Designing a minibinder for a Rhizobium RelE/ParE family toxin

The target is a type II toxin-antitoxin system RelE/ParE family toxin from an unclassified Rhizobium.

Target sequence: MKRIVLSADAAGYIEREKAYLMKANPRAAATTLRRLQAAFRMLAAHPNAGSPVLPLTGRRRFVEAPYVIDYRVEADAILISAIRHGRQQGTVLDFDEDDDFEVPGDS

Starting binder sequence: MTKLEKFQMRALTTNMKVLLKQMSEYGLEDEYKEFSKILEKMKNNELTLEQRVSHMGKASDILVKKAQQ

In silico complex, binder last:
């Protein structure tokens, strides 16, 4: 498995999103963090699980709705360059509104 | 199947849709038809996590090769 390396921008986004969700719903904040961590594990094990950002090779994208994870694949690492909210990024980003994934320990 | 695996299977269905859109944009009609059938199998829970990952890798490689031409 490759290491996950978060850019300052990606780490900052996660902290701001956590803080935002904690105000609205602490369970949503915890669930969101676990979902992002699960996405990172997916990419560490399977770097091609996302899509290439064409025509520029080397840049990749993984959708974990409502989030889009921008990343690059290096020999020993997955470099997470950015995370953003993908609400208006084409039709492919509208489809997980009713995802009922629960992390271990939530009921 | 674990809750994590269930999450990952749903996430790969989403990301296959992204790859299909790219195949259409690049004029890869035969590949689009092939991977559309695979997407339907994913949506009907007919593919394991490992099979989904394998198909994602193949679709990604096809697109990268096209972009390099």
């Amino acid at each position: 498995m490759k290491r996950i390396v978060l850019s300052a921008d990606a780490a900052g986004y996660i902290e701001r999103e956590k803080a935002y969700l904690m105000k609205a719903n602490p369970r949503a904040a915890a669930t969101t963090l676990r979902r992002l961590q699960a996405a990172f594990r997916m990419l560490a094990a399977h770097p091609n699980a996302g899509s290439p950002v064409l025509p520029l090779t080397g840049r990749r994208r993984f959708v974990e709705a409502p989030y889009v994870i921008d990343y690059r694949v290096e020999a020993d690492a997955i470099l997470i360059s950015a995370i953003r909210h993908g609400r208006q990024q084409g039709t492919v980003l509208d489809f997980d509104e009713d995802d009922d994934f629960e992390v271990p320990g939530d009921s | 199947m674990t809750k994590l695996e269930k999450f990952q299977m749903r996430a790969l269905t989403t990301n296959m849709k992204v790859l299909l859109k790219q195949m259409s944009e690049y004029g890869l009609e035969d590949e689009y038809k092939e991977f559309s059938k695979i997407l339907e199998k994913m949506k009907n829970n007919e593919l394991t996590l490992e099979q989904r990952v394998s198909h994602m890798g193949k679709a990604s490689d096809i697109l990268v090769k096209k972009a390099q031409q």

The structures here are computed, so every effect on binding is a prediction, not a measurement.

Ser60, in the binder's third helix, hydrogen bonds to the target's Arg60. Would S60Y disrupt binding? No, predicted binding looks undisturbed. Tyrosine keeps a hydrogen bond to that arginine and also rests against the target's Ser51 and Pro52. There is evidently room for a large ring, but the added contact brings no clear benefit, and the starting binder remains the best design so far.

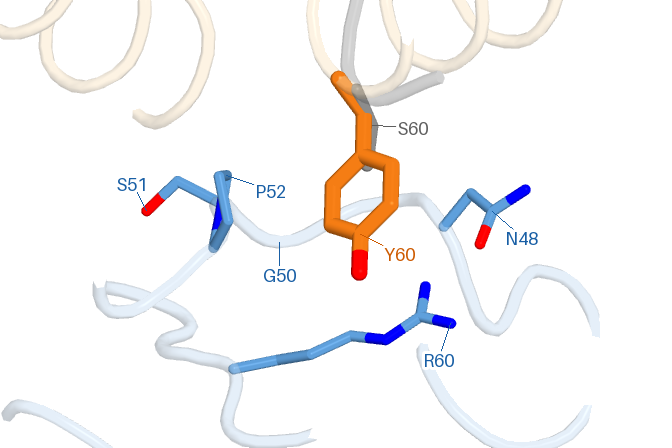
S60Y beside the target's Ser51, Pro52 and Arg60, with the old side chain in gray, the new one in orange and target residues in blue. Only one of the repeated predictions is pictured each time, with dashes for its possible hydrogen bonds; the text counts only contacts that most of the models share.

Ala11, in the binder's first helix, touches Phe62 on a target strand. What is the expected effect of A11L? It is expected to enhance binding. Leucine keeps the Phe62 contact and reaches the target's Ala39 and Glu64, while the binder's Gln22 picks up a hydrogen bond to the target's Ser51. The larger nonpolar side chain probably fills space between the target's helix and strand that alanine leaves empty. A11L is carried forward, and this becomes the best design so far.

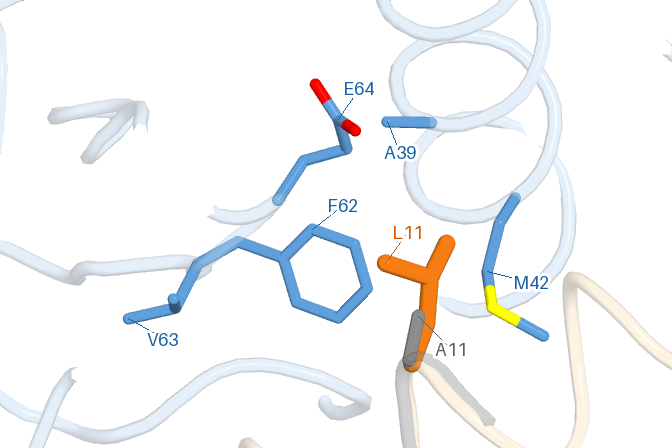
A11L with the target's Ala39, Met42, Phe62, Val63 and Glu64.

One helical turn away, the binder's Phe7 lies against the target's Arg35, Ala38, Glu64 and Phe101. If we swap in F7Q, does the binder hold on any differently? Yes, its predicted hold weakens. Glutamine only grazes Arg35 and Ala38. A broad, flat ring can cover both nonpolar residues and the carbon stems of charged ones, which a slim polar side chain seems unable to do here. Phe7 stays.

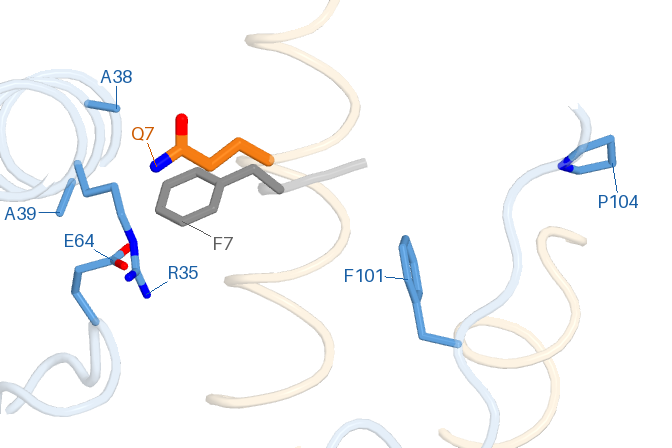
F7Q among the target's Arg35, Ala38, Ala39, Glu64 and Phe101.

Near the start of the same helix, the binder's Lys3 forms a salt bridge with the target's Glu102. Is complex formation favored or disfavored by K3R? Neither, according to the prediction. Arginine keeps the positive charge but makes no lasting contact with the target. The salt bridge therefore appears to be worth little, as is common for charge pairs exposed to water, and the swap is not kept.

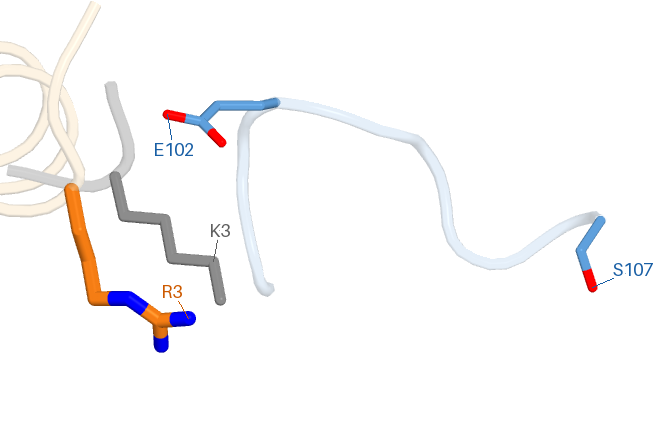
K3R near the target's Glu102 and Ser107.

Leu12, also in the binder's first helix, sits against the target's Met42 and Ala49. How does L12H stack up against the best design so far? It falls behind in predicted binding. Histidine still touches Met42 but loses Ala49. The binder's Leu11 now reaches Met42 too, but its Gln22 loses the bond to the target's Ser51, and its Val64 leaves the target's Thr57. A rigid, polar ring is probably a poorer match than leucine for this greasy patch, so Leu12 stays.

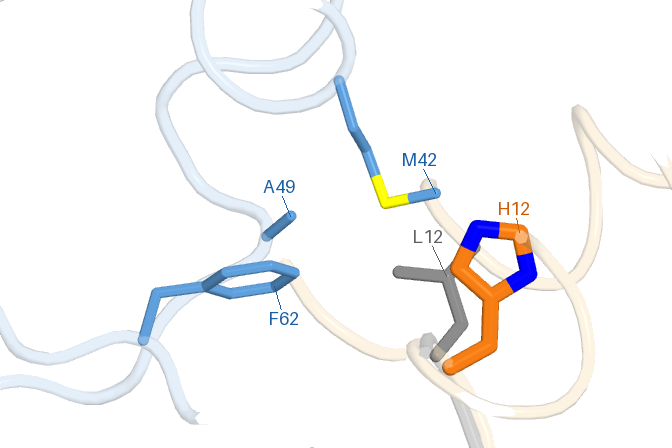
L12H with the target's Met42, Ala49 and Phe62.

The binder's Asn15, midway along the first helix, nestles against the target's Phe62 and Val63 and hydrogen bonds to the backbone of Val63. Would N15Y disrupt binding? Yes, predicted binding is severely disrupted. The variant cannot be placed on the target with confidence, so there are no new contacts to interpret. A plausible explanation is that tyrosine is too bulky to sit where a small amide meets the strand's backbone. The swap is dropped.

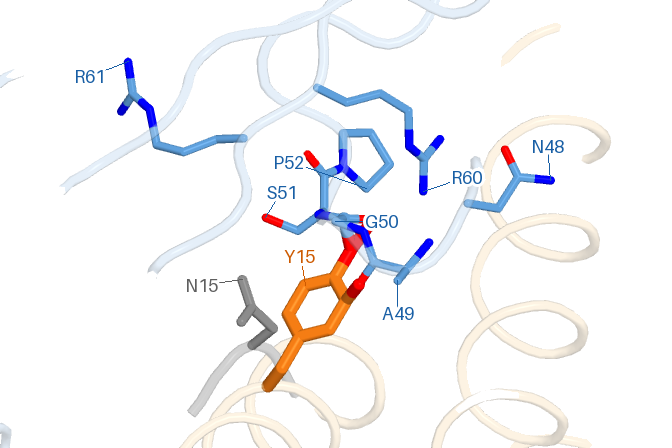
N15Y with the target's Asn48 through Pro52, Arg60 and Arg61.

N15Q keeps the amide group that the binder's Asn15 presents to the target's Val63 backbone and lengthens the side chain by one carbon. What should that do to binding? It is expected to diminish it sharply. Yet glutamine still touches Phe62 and Val63 and still makes the backbone hydrogen bond, so the local contacts do not explain the loss.

Farther away, the binder's Gln22, Met56 and Leu63 lose their respective contacts with the target's Ser51, Ala49 and Pro52, while its Leu4 gains one with the target's Ala38. Perhaps the longer side chain can make its bond only by nudging the binder out of its best position. Asn15 stays.

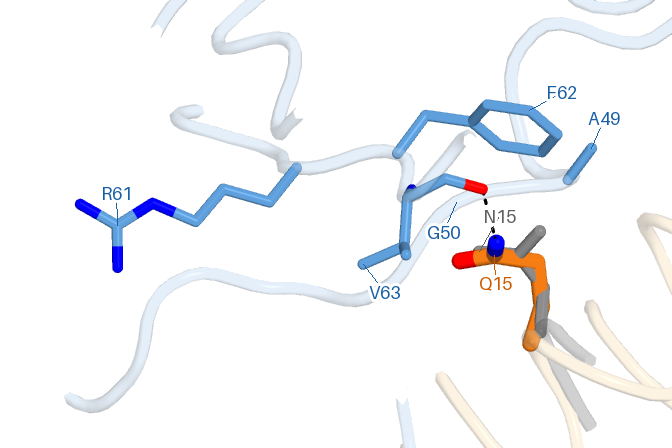
N15Q beside the target's Arg61, Phe62 and Val63.

Farther along the first helix, the binder's Gln22 hydrogen bonds to the target's Ser51 and to the backbone of Pro52 and Leu54. Does the binder hold on any differently with Q22R? Not really; the predicted hold is much as before. Arginine gives up those bonds and brings its positive charge close to the target's Arg61. In the third helix, the binder's Leu63 leaves the target's Leu54, and its Val64 trades the target's Thr57 for Leu56. The contacts would suggest a penalty and do not explain its absence, though water may soften the repulsion. The swap is not kept.

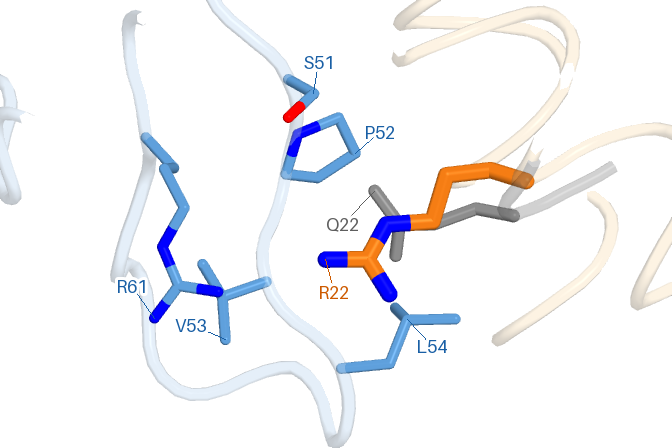
Q22R near the target's Ser51, Pro52, Leu54 and Arg61.

Back in the third helix, the binder's Ser60 still offers its hydroxyl to the target's Arg60. Is complex formation favored or disfavored by S60L? It is predicted to be disfavored. Leucine touches the target's Asn48 and Pro52 but cannot hydrogen bond to the arginine. Neighbors shift as well: the binder's Leu63 and Val64 lose the target's Leu54 and Pro52, its Ala67 gains the target's Leu56, and its Gln22 loses the Ser51 bond. Since the larger tyrosine was tolerated, the missing hydroxyl is a likelier cause than size. Ser60 stays.

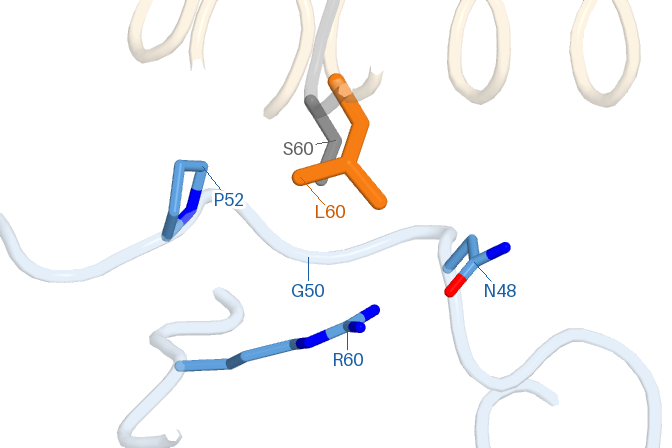
S60L with the target's Asn48, Gly50, Pro52 and Arg60.

A turn earlier in that helix, the binder's Met56 leans on Ala49 in a target loop. How does M56Q compare with the best design so far? It is roughly level in predicted binding. Glutamine keeps the contact and adds a hydrogen bond to the Ala49 backbone, while the binder's Gln22 loses its bond to the target's Ser51. A new hydrogen bond often does little more than replace one made with water, which may be the case here. Met56 is retained.

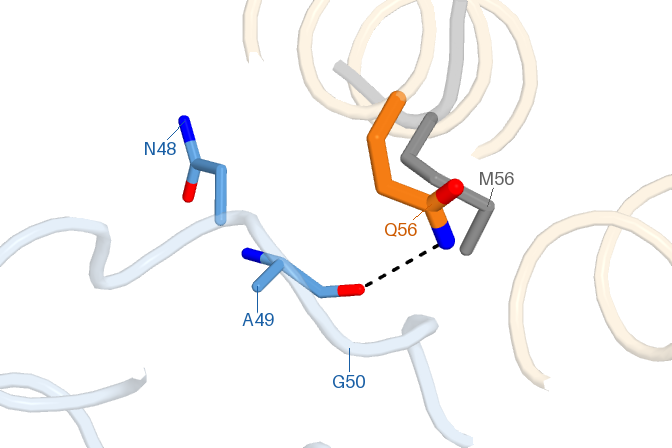
M56Q beside the target's Asn48, Ala49 and Gly50.

Valine is close in size to the binder's Asn15, which lies against the target's Phe62 and bonds to the Val63 backbone. Would N15V disrupt binding? Yes, the prediction is a large loss, with no reliable placement of the binder on the target. Valine's side chain cannot form that hydrogen bond, and its branching close to the backbone is less comfortable in a helix. Taken with tyrosine and glutamine, this suggests that the site needs both an amide and asparagine's particular reach. Asn15 stays.

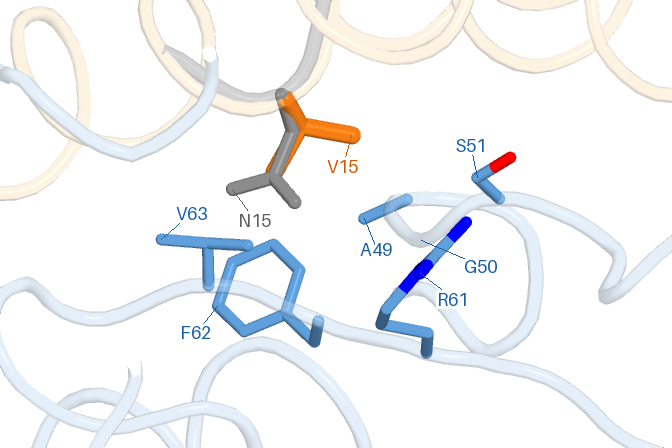
N15V laid onto the earlier design's pose, with the target's Arg61, Phe62 and Val63.

The binder's Leu11 fits among the target's Ala39, Phe62 and Glu64. What is the expected effect of L11Q? It is expected to diminish binding. Glutamine stays against Phe62 and hydrogen bonds to Glu64, but loses Ala39. The binder's Gln22, Leu63 and Val64 also let go of the target's Ser51, Pro52 and Thr57, respectively. With leucine ahead of both alanine and glutamine, the site seems to reward nonpolar bulk more than an extra polar bond. Leu11 stays.

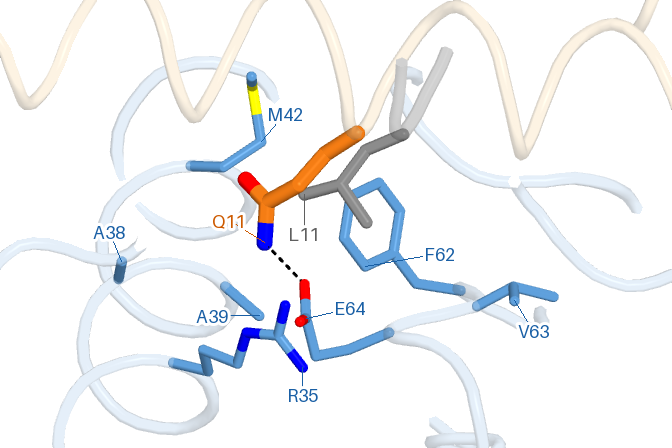
L11Q among the target's Ala39, Met42, Phe62 and Glu64.

If we swap in M56P, putting proline where the binder's methionine touches the target's Ala49, does the hold change? Not really; it is predicted to be about the same. Proline keeps the Ala49 contact, the binder's Leu11 gains the target's Met42, and the Gln22 bond to the target's Ser51 disappears. Proline often distorts helices, so its tolerance here is surprising. As glutamine is also accepted, the position appears to ask little of its side chain. The swap is not kept.

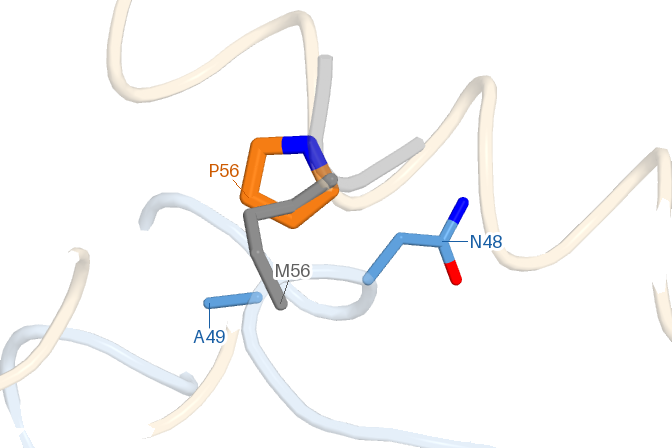
M56P next to the target's Asn48 and Ala49.

Val53, in the binder's third helix, touches His46 in a target loop. Is complex formation favored or disfavored by V53N? Neither; it is predicted to be essentially unaffected. Asparagine keeps the contact and adds a hydrogen bond to the histidine. The binder's Leu4, Leu12 and Ala67 gain the target's Ala38, Phe62 and Leu56, while its Gln22, Leu63 and Val64 lose the target's Ser51, Leu54 and Thr57. These changes may cancel out, or simply matter little. Val53 stays.

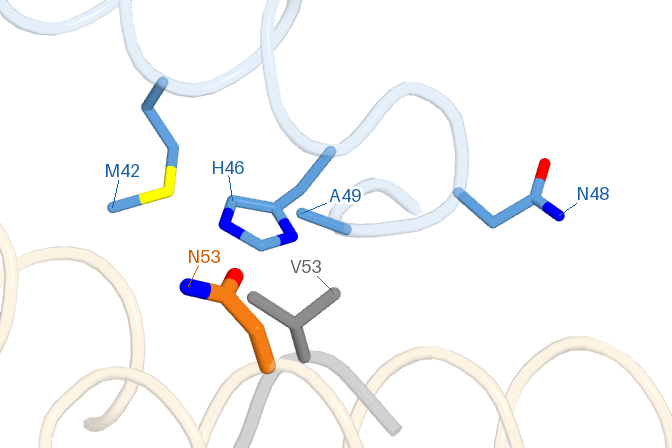
V53N with the target's Met42, His46, Asn48 and Ala49.

In the best design so far, Arg10 of the binder's first helix lies against Phe101 in the target's C-terminal tail. How does R10F stack up? It comes out ahead in predicted binding. Phenylalanine meets the same Phe101, and the binder's Leu4 gains the target's Ala38. An aromatic ring probably makes a better partner for Phe101 than a flexible, charged side chain does. The improvement comes even though the binder's Gln22, Leu63 and Val64 lose the target's Ser51, Pro52 and Thr57, which suggests those contacts are dispensable. R10F joins A11L in the new best design so far.

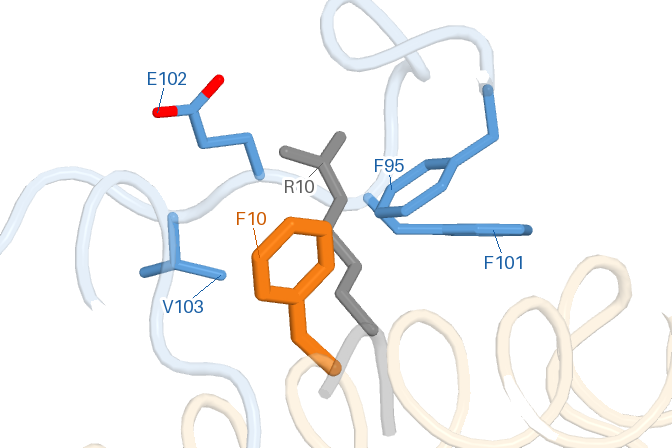
R10F with the target's Phe95, Phe101, Glu102 and Val103.

The binder's Phe10 now rests on the target's Phe101, which is flanked by the acidic Asp100 and Glu102. Would F10K disrupt binding? Yes, binding is predicted to weaken. Lysine finds no stable partner on the target, despite the negative charges nearby. Both arginine and lysine trail phenylalanine here, suggesting that covering Phe101 matters more than matching the tail's charge. Phe10 stays.

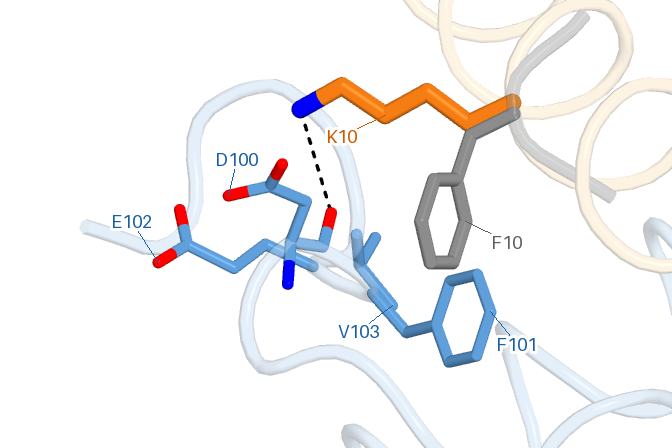
F10K near the target's Asp100, Phe101, Glu102 and Val103.

Asp61, in the binder's third helix, has no persistent contact with the target. What is the expected effect of D61E? It is expected to have no real effect. Glutamate carries the same charge a little farther out and does not engage the target either, which probably explains why nothing changes. The swap is not kept.

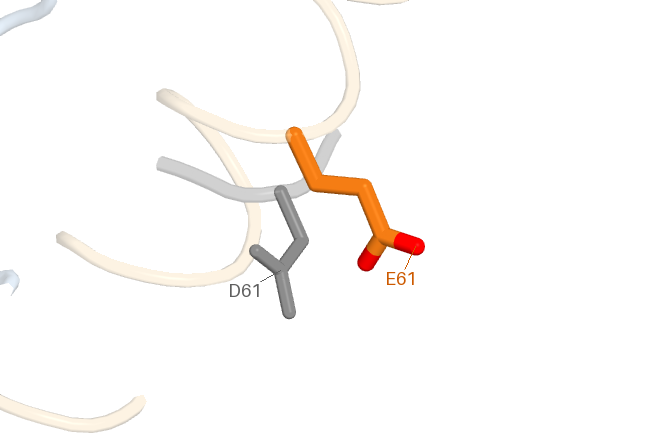
D61E, with no target residue close enough to be drawn.

The best design overall is R10F + A11L. It is predicted to bind better than the starting binder, and its interface is modeled with confidence.

Final binder sequence: MTKLEKFQMFLLTTNMKVLLKQMSEYGLEDEYKEFSKILEKMKNNELTLEQRVSHMGKASDILVKKAQQ

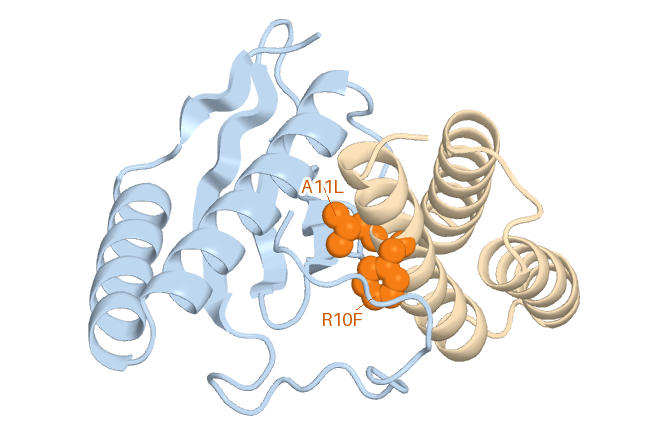
The final complex, with the target in pale blue, the binder in pale orange and the side chains that differ from the start as orange spheres.

So what does this target want from a binder? The predictions favor a first helix with a well-filled nonpolar face. That means Phe7 against the target's Arg35, Ala38 and Glu64, Phe10 against its Phe101, Leu11 among its Ala39, Phe62 and Glu64, and Leu12 against its Met42 and Ala49. Beside these they strongly favor Asn15, bonded to the target's Val63 backbone. On the binder's third helix, they favor a hydroxyl at position 60, from serine or tyrosine, to meet the target's Arg60.

The predictions argue against polar or charged replacements on that nonpolar face, against leucine at binder position 60, and most of all against replacing Asn15, even with glutamine. Binder positions 3, 22, 53, 56 and 61 tolerate the swaps tried, but none brings a predicted gain, including those that add a hydrogen bond. The modeled improvements come from fitting nonpolar side chains against the target's Phe62 and Phe101.